User: A tyrosine on a strand sits beside a lysine-bearing helix in my target, a DUF1643 domain-containing protein from Prochlorococcus.

Target: MFSECRSYRWILKRELLSGKKTILFIGLNPSKANTSNNDKTLVRIINFCSRWNYKNIYIINLFGLISKSPDQLSKSNDPIGENNDLITLKSLQFWRENNNCDLWLGWGDKGQLKGRDRKVLKLIKKFSNLKSNENNFSKRILSLGLSKKGNPRHPLYMPNQSFLRKFDL

Starting minibinder: MSEEEILARMEAVLSFLDDFFSGSGSVSESSEKEMEMLLSELGEANEELVELVAERILEKLRRKR

Here is the predicted structure of the unmutated complex.
């Protein structure tokens, strides 16, 4: 699902041939407009998810702006995009309502731009810290580990043997 | 645009996204294009409106417990 001008991508869905689980990935930003030639990040995500037995993959990003380079995000007047918060809210509702859905954070250090990562982490915390039942959601918030700065590592250059581990909010 | 009209468009978008996540129906290309246009017409995101939507979602989740 794209913006009308095609400069933004709000959400992408992929269904693999096999697998049993669902995953919601939150990355930095889309690099291509969903072409037949998948970008390098999407290829990595699909390959990881296939090995981890995921069937359904939902991909959203901290920034909706389609850009080939994270450095180009800082040059934009509006890298988030006007609808990205709404899409993020609905995606987190889906994650919260589906026990078979894991949440995978992988936006890297550039997610700190404009405080965007902190805003999204606040939302994740609100959806995970409901009074009536809080014990299952912390196990479903995952990453490929932390960068030196403490940020969830981006999947693009991670080794093939990488595994998901608990991400502490 | 009136507050009532903004809320009605927001509800239409939320309903479409529920269908998108459920996978229960093939979302037609024409329906997806209509939703992309409705999203564009909402204009600049109103942070107060986004917070109201967030609270409605959280309340719904509490009731299912």
């Amino acid at each position: 699902m794209f913006s009308e001008c095609r400069s933004y991508r709000w959400i992408l869905k992929r269904e693999l041939l096999s697998g049993k689980k669902t995953i919601l990935f939150i990355g930095l930003n889309p690099s291509k407009a969903n072409t037949s030639n998948n970008d390098k990040t999407l290829v990595r995500i699909i390959n990881f998810c296939s090995r981890w037995n995921y069937k359904n993959i939902y991909i959203i990003n901290l920034f909706g702006l389609i850009s080939k380079s994270p450095d180009q995000l800082s040059k934009s007047n509006d890298p988030i995009g006007e609808n990205n918060d709404l899409i993020t809210l609905k995606s987190l509702q889906f994650w919260r309502e589906n026990n078979n859905c894991d949440l995978w954070l992988g936006w890297g250090d550039k997610g700190q731009l404009k405080g965007r990562d902190r805003k999204v982490l606040k939302l994740i915390k609100k959806f995970s810290n409901l009074k009536s039942n809080e014990n299952n959601f912390s196990k479903r918030i995952l990453s490929l580990g932390l960068s030196k700065k403490g940020n969830p590592r981006h999947p693009l250059y991670m080794p093939n043997q990488s595994f998901l581990r608990k991400f502490d909010l | 645009m009136s507050e009532e009209e903004i809320l009605a468009r927001m509800e239409a978008v939320l309903s479409f996204l529920d269908d998108f996540f459920s996978g229960s129906g093939s979302v037609s290309e024409s329906s997806e294009k209509e939703m992309e246009m409705l999203l564009s017409e909402l204009g600049e995101a109103n942070e107060e409106l986004v917070e109201l939507v967030a609270e409605r979602i959280l309340e719904k989740l509490r009731r299912k417990r």

How do they meet?

Advisor: Structures and effects here are computed rather than measured, each effect resting on how a prediction rates the interface. On binder helix 1, Phe20 and Phe21 lie against target Tyr58, while Asp18 pairs with target Lys90. Helix 2 reaches target Arg6 and Asn83, and helix 3 covers target Leu89, Phe127 and Leu130.

User: What happens if binder methionine 10 goes to phenylalanine and leucine 58 to glutamine?

Advisor: The pair is predicted to impair binding. Methionine touched target Leu86, and leucine met target Lys126, Phe127 and Leu130. Polar glutamine may suit that greasy patch poorly, but no reliable pose emerges, and either mutation could be responsible.

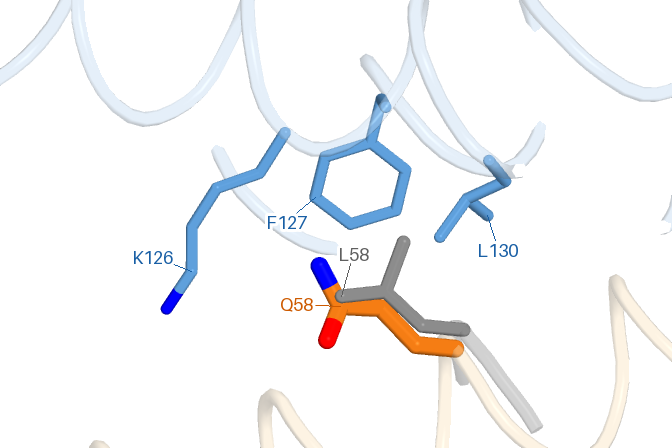
Leucine 58 to glutamine near target Lys126, Phe127 and Leu130, with the old side chain gray, the new orange and target residues blue. Here and below, any dashes link polar atoms that lie close in one sampled model; the description keeps to bonds found in a majority of the models.

User: And phenylalanine 21 to tyrosine with leucine 39 to phenylalanine?

Advisor: Predicted binding hardly changes. Tyrosine keeps the ring's packing and hydrogen-bonds to target Ser91, but the backbone bond to target Tyr58 goes. Position 39 still touches target Asn83, without its hydrogen bond. The starting design stays.

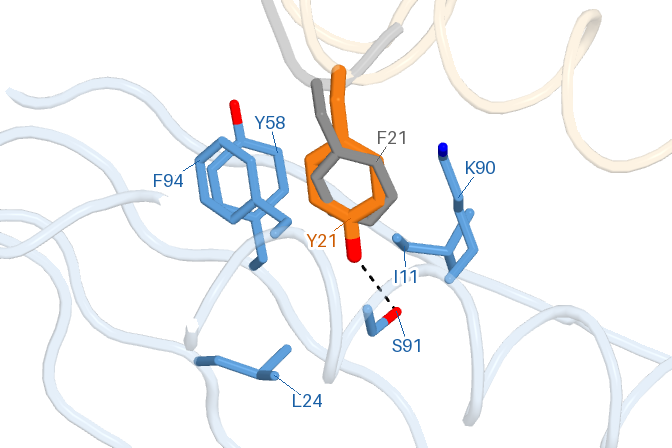
Phenylalanine 21 to tyrosine among target Tyr58, Ser91 and Phe94.

User: What about leucine 39 to phenylalanine with arginine 63 to glutamate?

Advisor: This mutant is predicted to improve binding and becomes the best design so far. On helix 2, the ring reaches beyond target Asn83 to Trp10 and Ile87, plausibly burying more nonpolar surface. Neither residue at 63 makes a lasting contact, though that mutation may contribute.

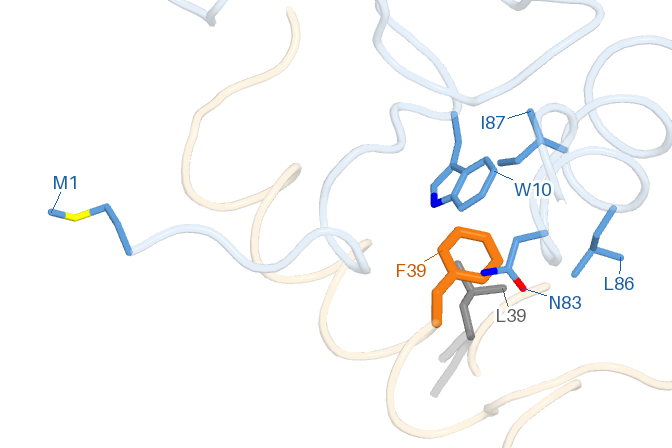
Leucine 39 to phenylalanine beside target Trp10, Asn83 and Ile87.

User: Phenylalanine 21 to isoleucine?

Advisor: That is predicted to impair binding. Isoleucine still meets target Lys90 and Phe94 but loses packing against Ile11, Tyr58 and Ser91. Being hydrophobic seems insufficient without a ring's breadth.

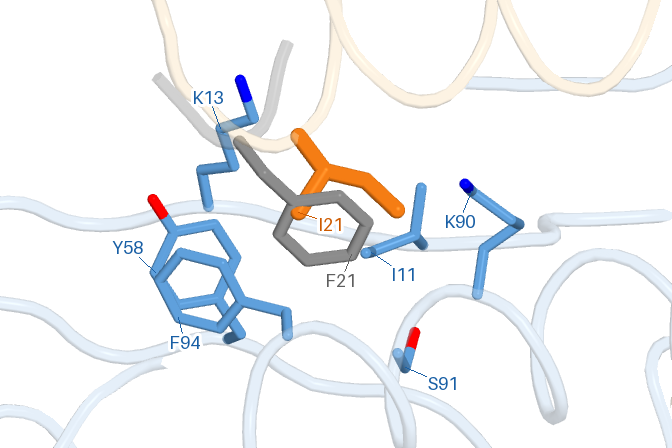
Phenylalanine 21 to isoleucine near target Ile11, Tyr58 and Phe94.

User: How about leucine 14 to isoleucine plus methionine 35 to phenylalanine?

Advisor: Together they are predicted to impair binding severely. The original residues rested on target Lys90 and Ile11, respectively. Altered branching or bulk might fit badly, but without a dependable pose the cause stays open.

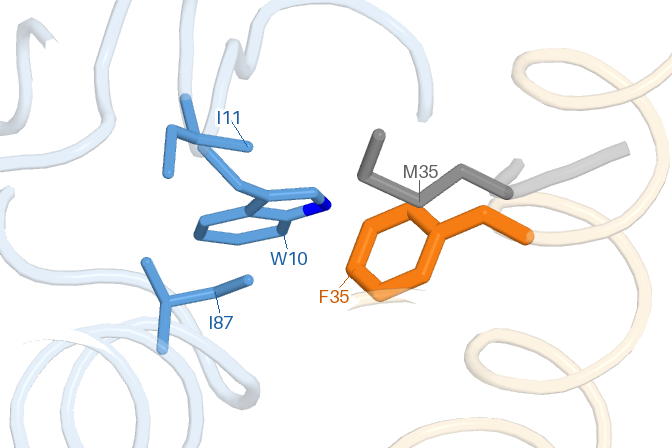
Methionine 35 to phenylalanine, overlaid on the earlier pose, near target Trp10, Ile11 and Ile87.

User: What does alanine 54 to leucine do?

Advisor: It is predicted to improve binding greatly, and is carried forward. Alanine on helix 3 reached only target Leu89, whereas leucine also reaches Leu123 and Phe127. The longer side chain probably fills a hydrophobic gap between the target's helices.

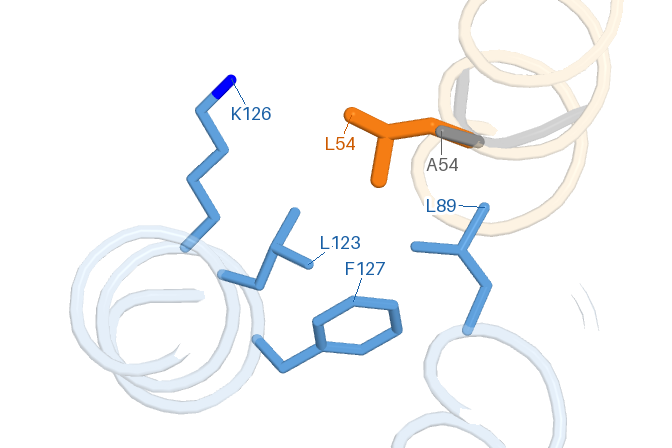
Alanine 54 to leucine among target Leu89, Leu123 and Phe127.

User: Arginine 65 to asparagine?

Advisor: Binding is expected to stay similar, so arginine remains. The binder's terminal residue trades packing against target Lys131 for a hydrogen bond to its backbone, apparently an even exchange.

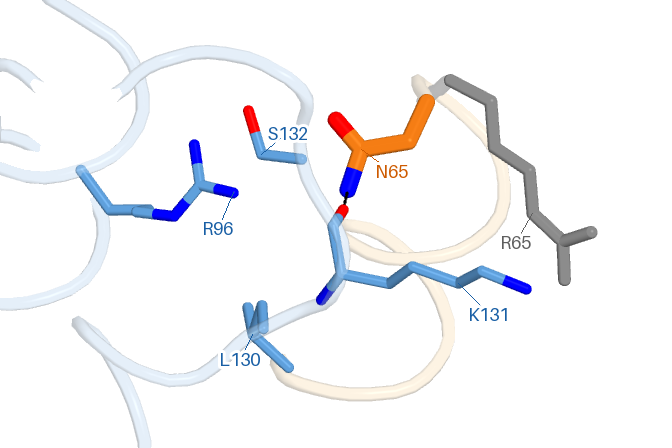
Arginine 65 to asparagine near target Arg96 and Lys131.

User: And arginine 62 to leucine together with arginine 65 to asparagine?

Advisor: Predicted binding holds level, and neither is kept. The binder shifts, moving position 62 from target Leu130 to Lys126 and Phe127, and position 65 to target Arg96. Helix 1 gains packing on target Leu86, perhaps offset by lost hydrogen bonds to target Lys13 and Glu15.

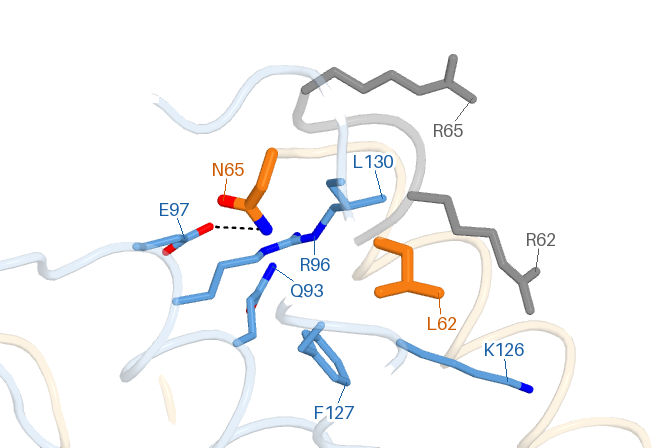
Arginine 62 to leucine and arginine 65 to asparagine near target Arg96 and Phe127, with the old binder overlaid on the new pose.

User: Serine 40 to isoleucine with leucine 52 to lysine?

Advisor: These are predicted to impair binding sharply. Neither position steadily touches the target before or after, so direct contacts don't explain it. Salt bridges to target Arg6 vanish elsewhere, possibly because the binder's own helix packing is disturbed.

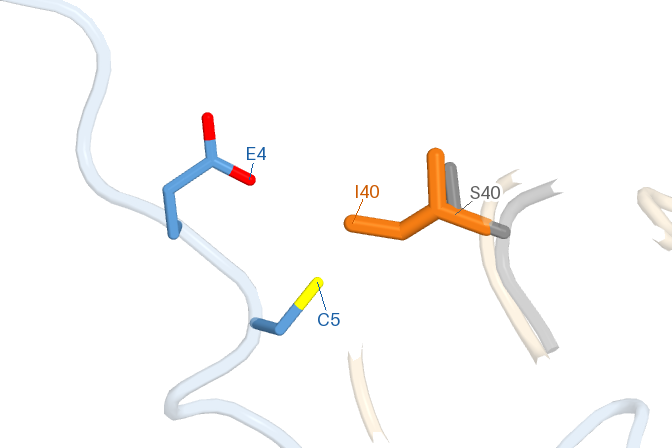
Serine 40 to isoleucine near target Glu4 and Cys5.

User: What about phenylalanine 21 to glutamine and leucine 42 to tyrosine?

Advisor: The mutant is predicted to impair binding greatly, and its placement is uncertain. Glutamine removes the ring that met target Tyr58 and Phe94, a likely cost. Leucine only grazed target Leu86, but its replacement could matter too.

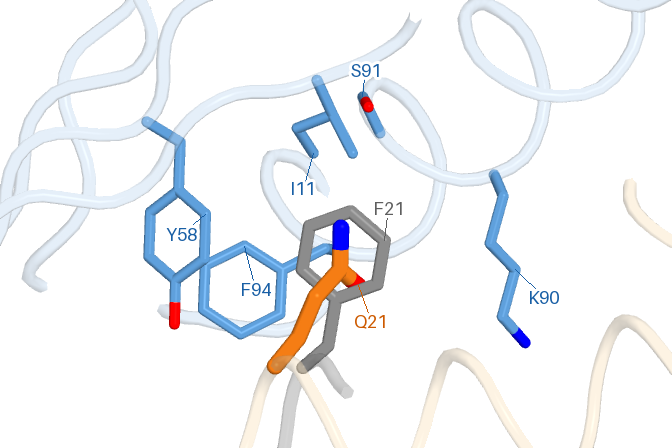
Phenylalanine 21 to glutamine near target Tyr58, Lys90 and Phe94.

User: Leucine 14 to tryptophan and leucine 58 to tryptophan?

Advisor: Strongly impaired binding is predicted. One leucine lay against target Lys90, the other against target Phe127 and Leu130. Tryptophan may be too bulky at either spot, though there is no trustworthy pose to check.

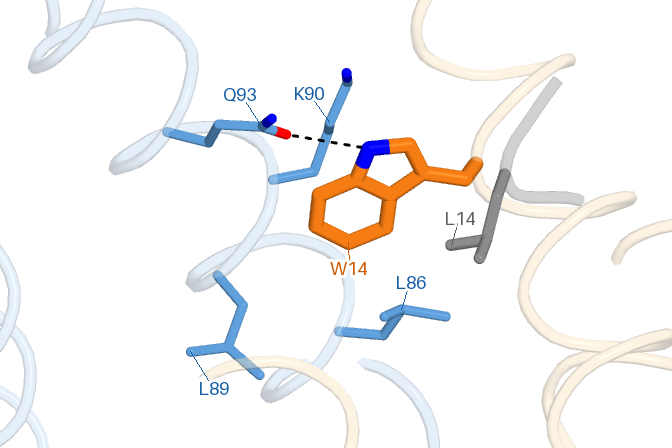
Leucine 14 to tryptophan near target Leu86 and Lys90.

User: How does phenylalanine 39 to tyrosine fare with lysine 64 to aspartate?

Advisor: The combination is predicted to impair binding markedly. Tyrosine keeps most of the ring's contacts but loses target Leu86. Aspartate replaces a salt bridge to target Glu97 with neighboring negative charges. Their separate costs are unknown.

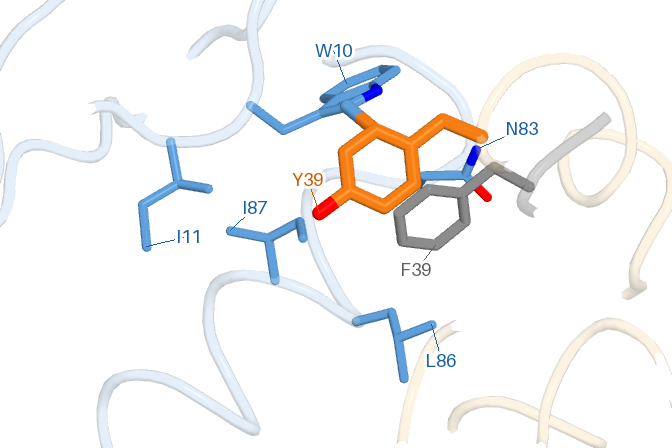
Phenylalanine 39 to tyrosine beside target Trp10, Asn83 and Leu86.

User: Serine 26 to aspartate plus arginine 62 to tyrosine?

Advisor: They are predicted to impair binding heavily. Loop position 26 loses its hydrogen bond to the backbone of target Glu15, while position 62 leaves target Leu130 for Lys126 and Phe127. The binder shifts and loses its backbone bond to target Tyr58, though these contacts alone may not explain so large a drop.

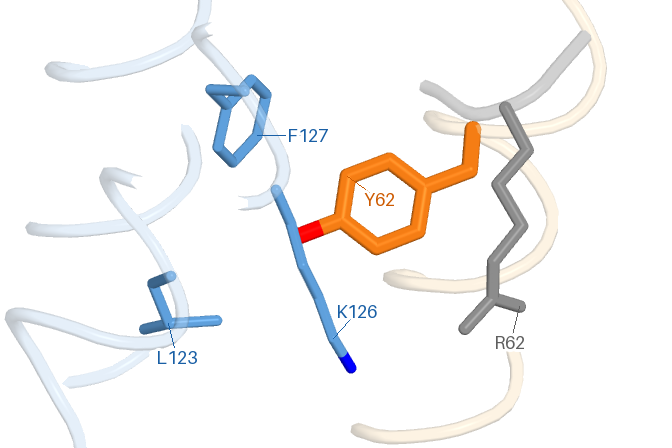
Arginine 62 to tyrosine near target Lys126 and Phe127, with the old binder overlaid on the new pose.

User: And valine 27 to tyrosine with lysine 64 to glutamate?

Advisor: Little change in binding is predicted, and neither is adopted. Loop position 27 swaps target Lys13 for Thr35. Glutamate gives up the salt bridge to target Glu97, suggesting that bridge is dispensable, unless tyrosine compensates.

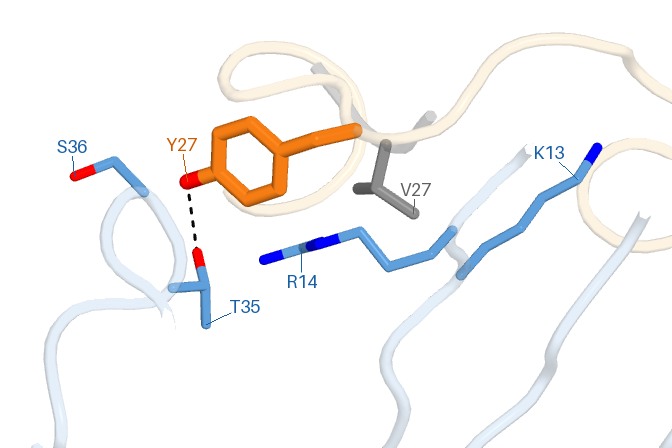
Valine 27 to tyrosine near target Lys13 and Thr35.

User: Leucine 17 to phenylalanine with arginine 65 to proline?

Advisor: This pair is predicted to impair binding severely. Phenylalanine meets target Ile87 and Lys90 just as leucine did, while proline trades packing on target Lys131 for a backbone bond to Asn133. The contacts offer no clear reason.

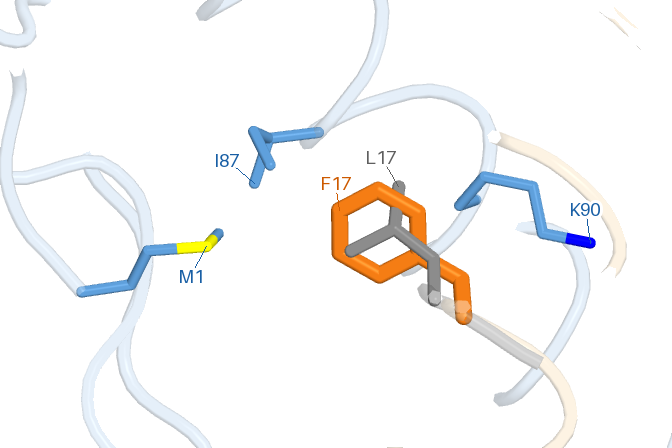
Leucine 17 to phenylalanine beside target Ile87 and Lys90.

User: What about serine 28 to threonine and arginine 62 to leucine?

Advisor: These are predicted to improve binding, giving a new best design so far. In a shifted pose, leucine keeps target Leu130 and adds Lys126, Phe127 and a backbone bond to Arg96. Position 28 has no stable contact either way. The added packing plausibly helps, but this leucine brought no gain alongside binder Asn65, so the credit belongs to the pair.

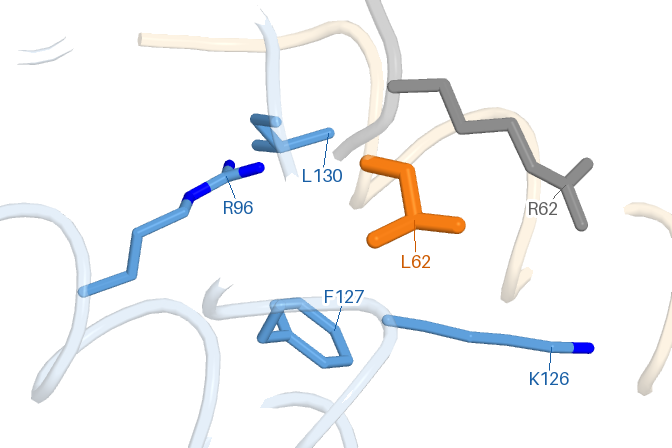
Arginine 62 to leucine near target Lys126, Phe127 and Leu130, with the old binder overlaid on the new pose.

User: Leucine 61 to lysine?

Advisor: That mutation is predicted to impair binding greatly. Leucine sat against target Leu89, Gln93 and Phe127. As the pose shifts, lysine instead touches target Glu97 and approaches positively charged Arg96. Lost hydrophobic packing and charge repulsion are likely costs.

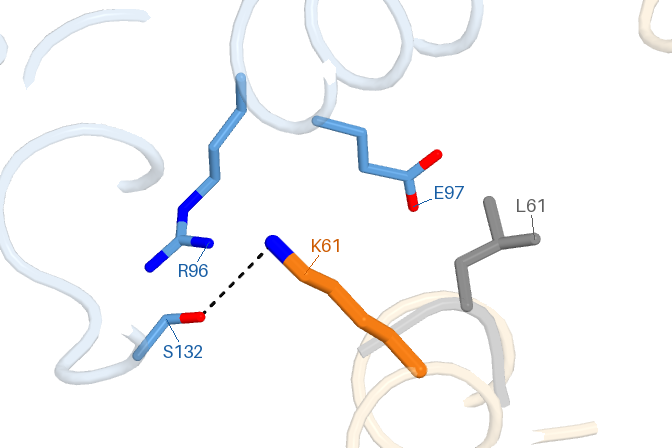
Leucine 61 to lysine near target Arg96 and Glu97, with the old binder overlaid on the new pose.

User: Which design comes out best overall?

Advisor: The one carrying serine 28 to threonine, leucine 39 to phenylalanine, alanine 54 to leucine, arginine 62 to leucine and arginine 63 to glutamate. Together they are predicted to improve binding greatly over the start.

Final design: MSEEEILARMEAVLSFLDDFFSGSGSVTESSEKEMEMLFSELGEANEELVELVLERILEKLLEKR

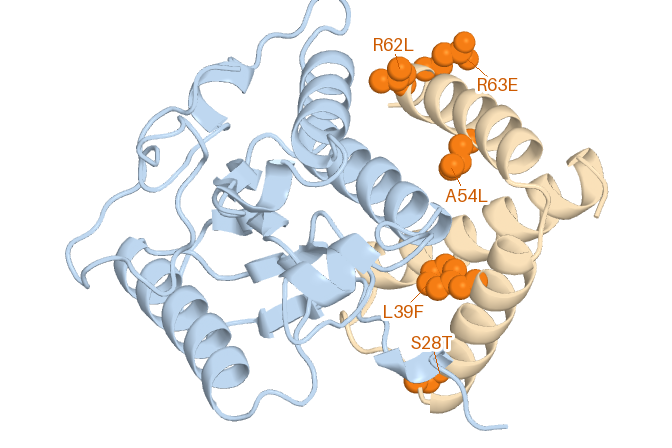
The final complex, with the target pale blue, the binder pale orange and the mutated side chains as orange spheres.

User: So what does this target want from a binder?

Advisor: The predictions favor an aromatic ring at binder position 21, against target Tyr58 and Phe94, and probably phenylalanine at 39, beside target Trp10. Binder Leu14, Leu17 and Asp18 surround target Lys90, though none was mutated alone.

They also favor leucines along helix 3, most clearly at 54 and 61. In the final pose, binder Leu54 has moved to target Asp85 and Leu86, while binder Leu58, Leu61 and Leu62 cover the patch around target Phe127.

They disfavor losing the ring at 21 or placing lysine at 61. Paired mutations more tentatively warn against bulky rings at 14, 17 and 58, glutamine at 58, and assuming that positions without target contacts are free to change.